# Side-chain requirements of a minibinder against a DUF2384 domain-containing protein

The target is a DUF2384 domain-containing protein, of which the sequence studied here may represent a single domain.

Target sequence: MSAVLDFQQFAQGLQAADRPLIAPERFAAAFHLRQQDLAELAHVHRATVSAAPANVKLQQFMRDTLRVLSAAMEINPDQAQAMYWYKNTPIPEFQHRTGEQLVSAGKTEAVISYLLSIASGSTG

The binder is a helical minibinder of 79 residues.

Starting sequence: MSEEELKRLLEAVRALRKEAREIVERSGSPELMRAYREYSDAIREIAQDMKKGGPDEEEAYEALMEMVSKLLEVVKEAQ

Modelled complex:
């Protein structure tokens, strides 16, 4: 009885507004991730992935991933090859970390700037 | 947090889950009961991880509080 009321008052102050959502289960399938893998990359508890898909950190990680993939496709429009690169190819300029590792580490903007530099043909 | 504070938190959360179940069952709503089960199961899983301890204590605490908040919204809607 009182436990419900006490938590209700506390929780109402923490309510987030509704926002458009990426479905974590669809994202995980598309990026070949288990739920635990997605949780680790996004720095959330694994239970958050299924029970709180609107979680801000989770949504931000998924949005950032899509932004990097989009930038990678400016160089290679084959989505499967761009995704493979994103997940598997170490980038020498970033201490041989992959795009996936860099997004998880909060370096999304740096990766995008790098990719856009390549796509702009700065060598040409 | 201390081990005693954690123990008291998890006991309070268990009591909350029990009261919430009774309220949601009385509502007769299959949709609310499904939501209750999802959030309640998530809380149990997080609580088990917190009991074991580990490197991600802050993440687990944040997740627990978020799930409790969602459970309470289900309870509010059931009343």
């Amino acid at each position: 009885m009182s436990a419900v009321l006490d938590f209700q008052q506390f929780a109402q102050g923490l309510q987030a507004a509704d926002r458009p959502l990426i479905a974590p289960e669809r994202f995980a399938a598309a990026f070949h991730l288990r739920q635990q893998d997605l949780a680790e990359l996004a720095h959330v508890h694994r239970a958050t992935v299924s029970a709180a898909p609107a979680n801000v950190k989770l949504q931000q990680f998924m949005r950032d991933t899509l932004r990097v993939l989009s930038a990678a496709m400016e160089i290679n429009p084959d989505q499967a090859q761009a995704m493979y690169w994103y997940k598997n190819t170490p980038i020498p300029e970033f201490q041989h970390r992959t795009g996936e590792q860099l997004v998880s580490a909060g370096k999304t903007e740096a990766v995008i700037s790098y990719l856009l530099s390549i796509a702009s043909g700065s060598t040409g | 947090m201390s081990e005693e504070e954690l123990k008291r938190l998890l006991e309070a959360v268990r009591a909350l889950r029990k009261e919430a179940r009774e309220i949601v069952e009385r509502s007769g709503s299959p949709e609310l009961m499904r939501a209750y089960r999802e959030y309640s199961d998530a809380i149990r899983e997080i609580a088990q991880d917190m009991k074991k301890g580990g490197p991600d204590e802050e993440e687990a605490y944040e997740a627990l509080m978020e799930m409790v908040s969602k459970l309470l919204e289900v309870v509010k809607e059931a009343q």

The site lies between target residues H43 and K57. R46, A47, T48, A51 and K57 belong to helices, while H43, V44, H45, A52 and N55 lie in loops. The binder meets this surface with its second and third helices. Each variant is made from, and compared with, the best design so far, called the current lead. All structures are modelled, and every effect on binding is a prediction drawn from them rather than a measurement.

## The C-terminal part of helix 3

The first variant changes K to W at position 70, in binder helix 3, where the lysine rests against target A52. Following this mutation, the target is predicted to be bound about as well as by the starting design. The tryptophan only grazes A52, so its large ring appears to add little buried surface. K70 is retained.

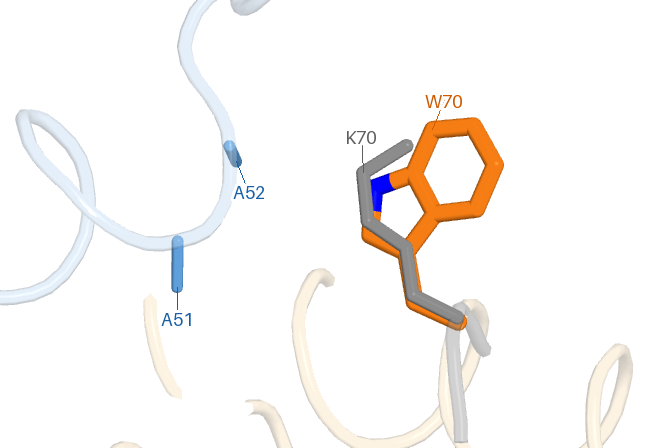
K to W at binder position 70, with the old side chain in gray, the new one in orange, and target A51 and A52 in blue. Dashes in these pictures mark polar contacts in a single prediction; the text goes by what most predictions agree on, which may be fewer bonds.

One turn further along, E to H at position 73 replaces a glutamate that has no stable contact with the target. If this mutation is made, binding is likely to be comparable. The histidine finds no lasting partner either, which suggests that the position lies outside the working interface. The starting design remains the current lead.

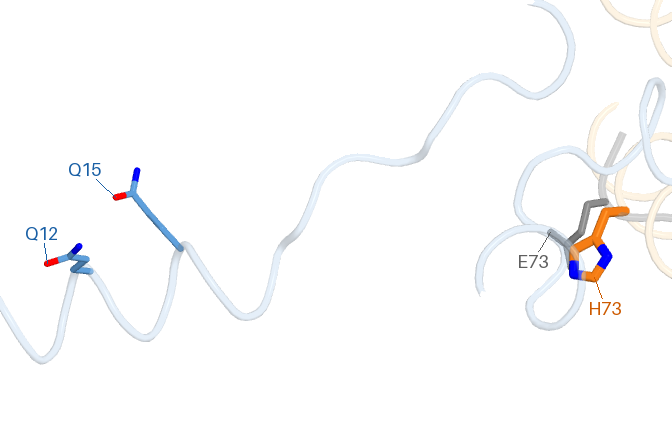
E to H at binder position 73, shown with target Q12 and Q15.

## Around target residues 43 to 46

In helix 2, D to L at position 49 removes an aspartate that forms a hydrogen bond with target H45 and a salt bridge with target R46. With leucine in place, predicted binding falls sharply, and the variant is discarded. The model cannot place this binder reliably, so its contacts are unknown. A likely cause is that leucine, although similar in shape to aspartate, can make neither polar interaction.

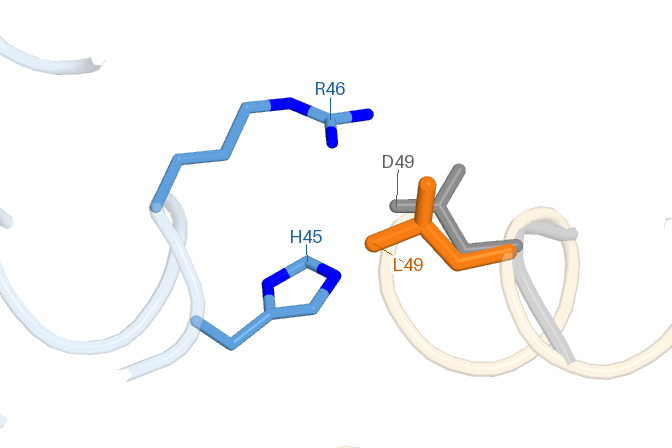
D to L at binder position 49, superimposed on the earlier design's pose, with target H45 and R46.

The mutation E to I at position 59 alters a helix 3 residue that lies against target H43 alone. Following this change, the target is expected to be bound far better than by the current lead. The isoleucine reaches target V44 and H45 as well as H43. A branched hydrocarbon plausibly suits the valine and histidine rings of this loop better than a carboxylate, which is costly to withdraw from water. This variant becomes the current lead.

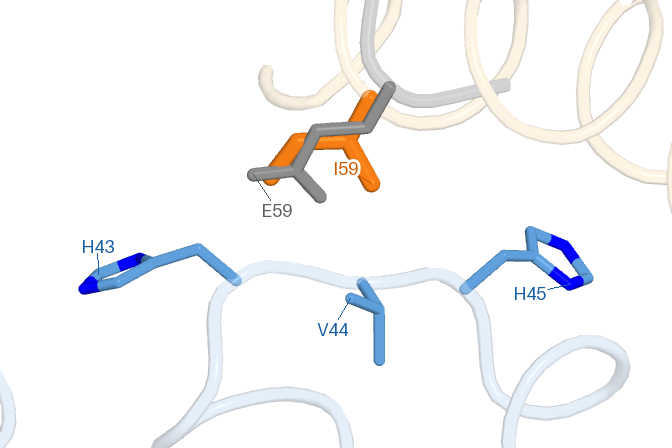
E to I at binder position 59, beside target H43, V44 and H45.

## Target residues 51 to 57 and the binder's outer surface

Binder E66, in helix 3, forms a hydrogen bond with target N55. If E to Q at position 66 is introduced, binding is likely to be poorer. The glutamine still bonds to N55, so the contacts do not explain the loss. A charged carboxylate may be the stronger acceptor here than a neutral amide. E66 stays.

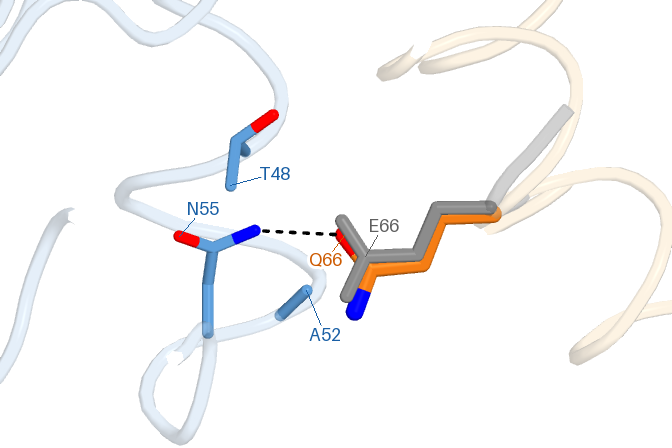
E to Q at binder position 66, with target T48, A52 and N55.

The next variant combines E to K at position 38, in helix 2, with P to V at position 55, in a binder loop. E38 touches target A51, whereas P55 makes no persistent contact. With both mutations in place, predicted binding rises. K38 still touches A51, V55 stays clear of the target, and binder I59 loses its contact with target H45. These contacts offer no clear reason for the gain, and neither mutation can be credited alone. Both are carried forward.

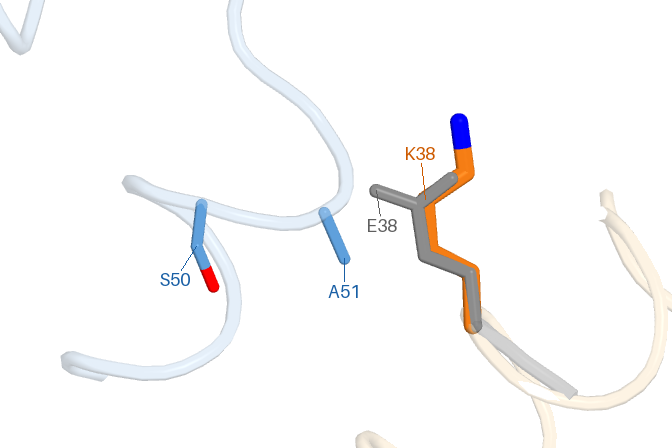
E to K at binder position 38, near target S50 and A51.

In helix 3, L to K at position 72 replaces a leucine that does not engage the target. Following this mutation, the target is predicted to be bound better than by the current lead. The lysine makes no stable contact either, so any benefit is presumably indirect, perhaps through overall charge or a more favorable helix surface. K72 joins I59, K38 and V55 in the current lead.

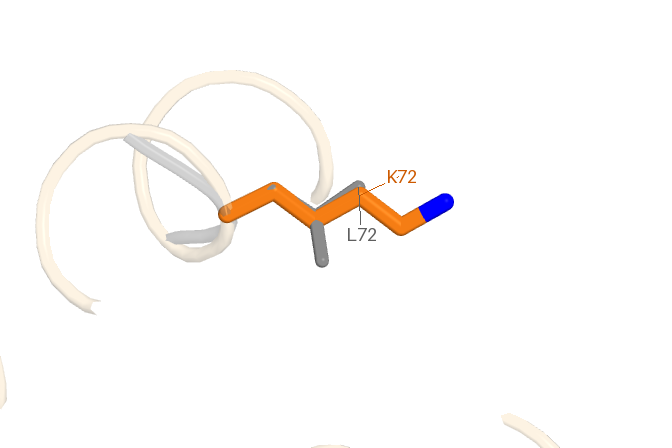
L to K at binder position 72, with no target residue near enough to be drawn.

The mutation E to D at position 62 shortens a helix 3 side chain that forms a salt bridge with target K57. If it is made, binding is likely to be comparable. The aspartate loses the bridge and gains no other partner, which suggests that this ion pair contributes little, as is common for charges exposed to water. The current lead keeps E62.

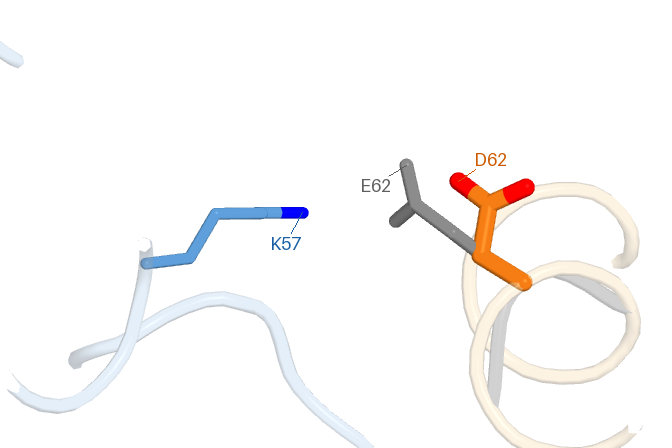
E to D at binder position 62, shown with target K57.

## The packing face of helices 2 and 3

Two helix 3 mutations come together in the next variant: I to E at position 59, and M to L at position 67. In the current lead, I59 covers target H43 and V44, while M67 spans target T48, A51 and A52. With this pair in place, computed binding falls. E59 keeps only H43, and L67 only A51. The reversion undoes an earlier gain and could account for the loss by itself, so the cost of the shorter leucine is uncertain. Neither mutation is kept.

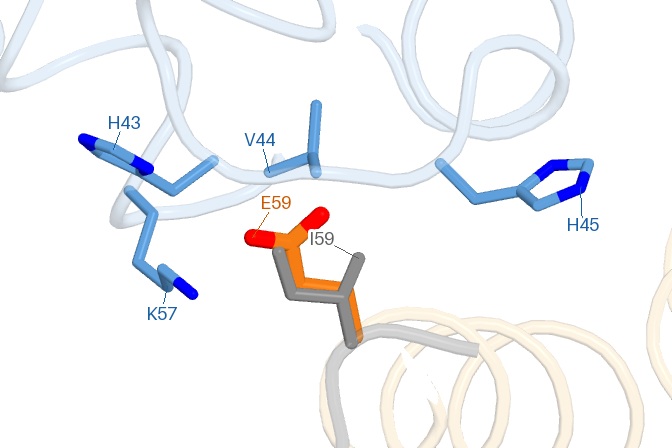
I to E at binder position 59, with target H43, V44, H45 and K57.

In helix 2, K to R at position 38 is paired with I to F at position 46. K38 lies against target A51, and I46 against target H45 and A47. Following these mutations, the target is expected to be bound far worse than by the current lead. No dependable bound arrangement emerges, and the variant is dropped. The phenyl ring may be too bulky for the space that isoleucine fills, although its effect cannot be separated from that of the arginine.

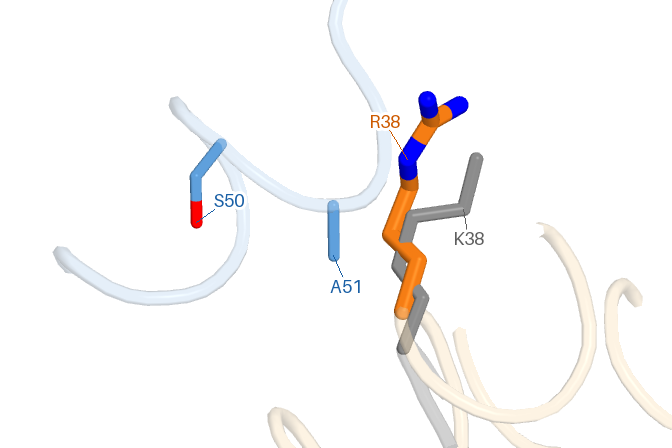
K to R at binder position 38, near target S50 and A51.

A single mutation, I to D at position 59, puts a short acid in place of the isoleucine that contacts target H43 and V44. If it is made, binding is likely to be poorer. The aspartate keeps H43 and gains a salt bridge with target K57, but it loses V44, and binder A63 parts from target H45. The new ion pair apparently does not repay the lost nonpolar packing, and I59 is retained.

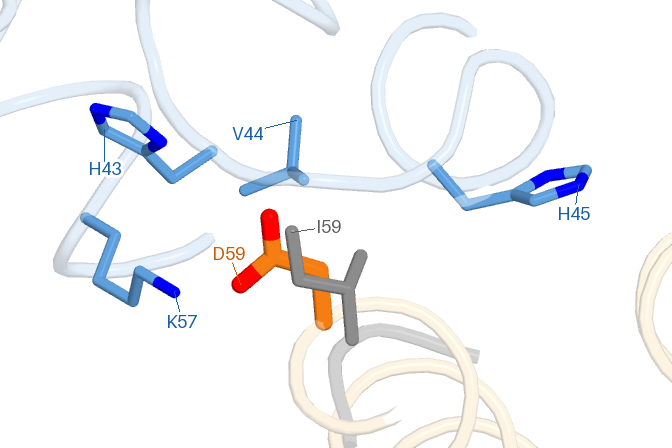
I to D at binder position 59, with target H43, V44, H45 and K57.

The mutation K to M at position 38 removes the charge from a side chain resting on target A51. With methionine in place, modelled binding stays level. M38 maintains that contact, and binder E66 gains packing against target N55. A positive charge therefore seems unnecessary at position 38, where a long, flexible chain may suffice. The current lead is unchanged.

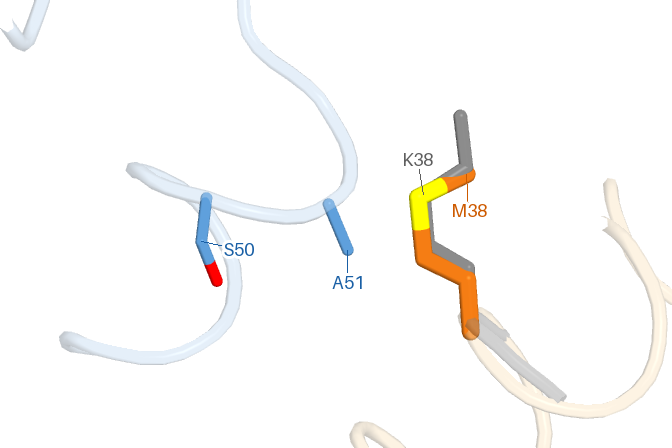
K to M at binder position 38, near target S50 and A51.

Another variant joins I to N at position 46 with I to F at position 59. The first isoleucine contacts target H45 and A47, and the second target H43 and V44. Following both mutations, the target is predicted to be bound far worse than by the current lead. The binder's placement becomes too uncertain for contacts to be read. A polar amide at 46 may weaken the packing, a large ring at 59 may crowd the target loop, or both may happen. The two isoleucines stay.

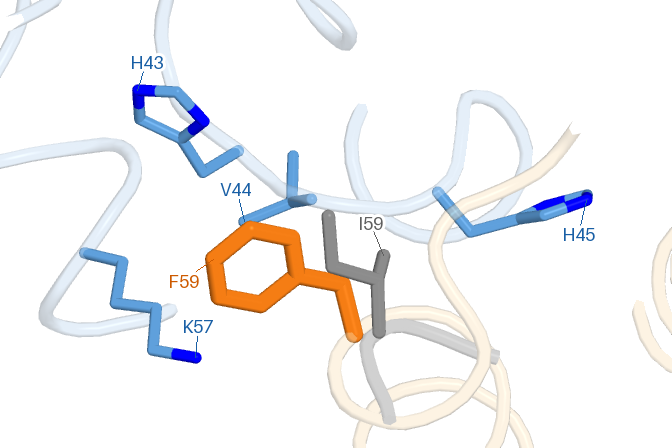
I to F at binder position 59, with target H43, V44, H45 and K57.

The mutation I to V at position 59 trims one carbon from the side chain lying on target H43 and V44. If it is made, binding is likely to be comparable. Valine preserves both contacts, supporting the inference that this position favors a compact, branched, nonpolar residue and allows some latitude in length. With no gain predicted, the current lead keeps I59.

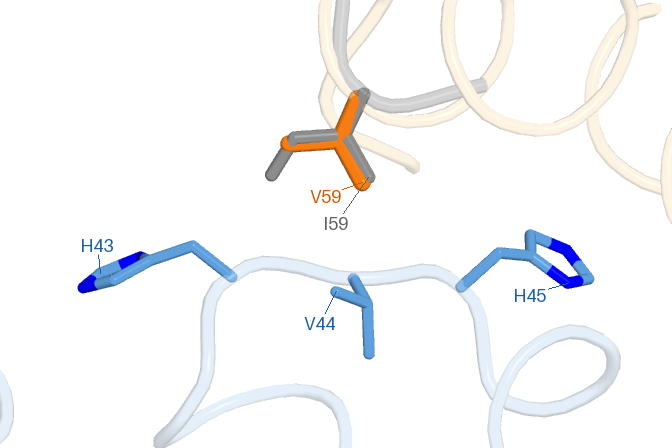
I to V at binder position 59, beside target H43, V44 and H45.

## Along target residues 45 to 55

R to K at position 14, in helix 1, accompanies E to D at position 45, in helix 2. R14 has no regular partner on the target. E45, which formed a salt bridge with target R46 in the starting design, now only brushes target H45, R46 and A47. With both mutations in place, predicted binding stays level. K14 remains out of contact, and D45 lightly touches H45 and R46. Both changes preserve charge at apparently peripheral positions, and neither is adopted.

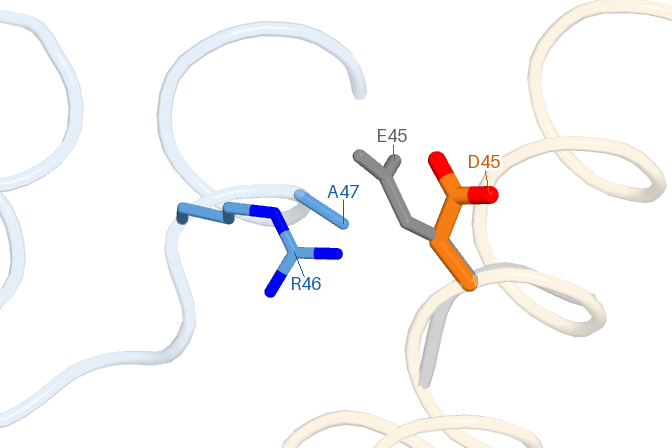
E to D at binder position 45, with target R46 and A47.

In helix 3, E to T at position 66 replaces the glutamate that is hydrogen-bonded to target N55. Following this mutation, the target is expected to be bound worse than by the current lead. The threonine loses the bond and makes only glancing contact with target A52. It is probably too short to reach N55 and, like the earlier glutamine, it lacks a negative charge. E66 is kept.

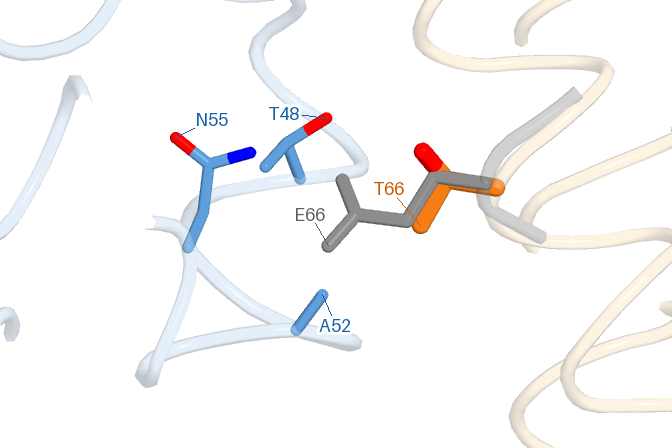
E to T at binder position 66, with target T48, A52 and N55.

The mutation A to V at position 42 enlarges a helix 2 residue that only skims target A47 and A51. With valine in place, computed binding falls steeply. V42 presses against A51, but binder I46 loses target A47 and binder M67 loses target T48. The two extra methyl groups seem to prop the surfaces apart, implying that alanine is useful here because it is small. The mutation is not carried forward.

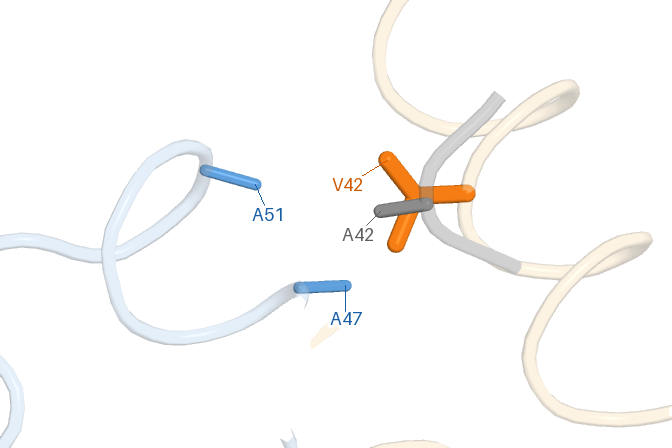
A to V at binder position 42, facing target A47 and A51.

## The interface as a whole

The best design carries four mutations: E to K at position 38, P to V at position 55, E to I at position 59 and L to K at position 72. It is predicted to bind far better than the starting design, and its interface is modelled with confidence.

Final sequence: MSEEELKRLLEAVRALRKEAREIVERSGSPELMRAYRKYSDAIREIAQDMKKGGVDEEIAYEALMEMVSKLKEVVKEAQ

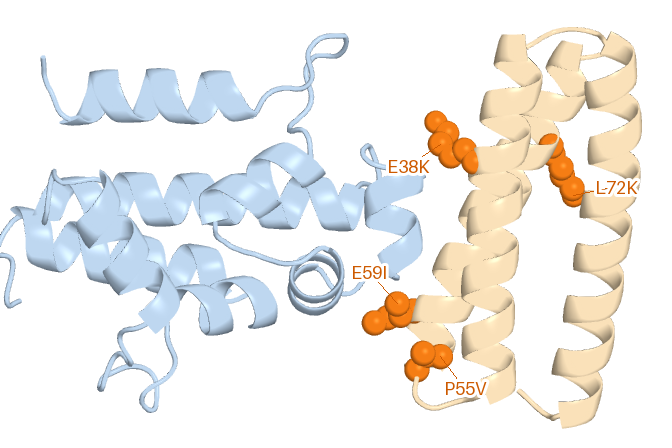
The final complex, with the target in pale blue, the binder in pale orange, and side chains that differ from the start as orange spheres.

The predictions favor a closely fitted, largely nonpolar face on binder helices 2 and 3. The clearest preference is for isoleucine or valine at position 59, against target H43 and V44. Binder I46 covers target H45 and A47, and binder M67 spans target T48, A51 and A52. Both are worth preserving, although each is altered only alongside another mutation. Position 42 appears to need a side chain as small as alanine, while position 38 accepts lysine or methionine against target A51. Binder Y39 and A63, touching target A51 and H45 respectively, complete this face but remain untested.

Two binder acids are also favored: D49, bonded to target H45, and E66, bonded to target N55. Salt bridges to target K57 seem to matter less, and the changes tried at binder positions 14, 45, 70 and 73 make little predicted difference. Away from the interface, lysine is preferred to leucine at position 72, for reasons the contacts do not reveal. The predictions argue against an acid at position 59, added bulk at 42, a nonpolar replacement at 49 and a neutral one at 66, and they suggest caution with aromatic or polar residues at 46.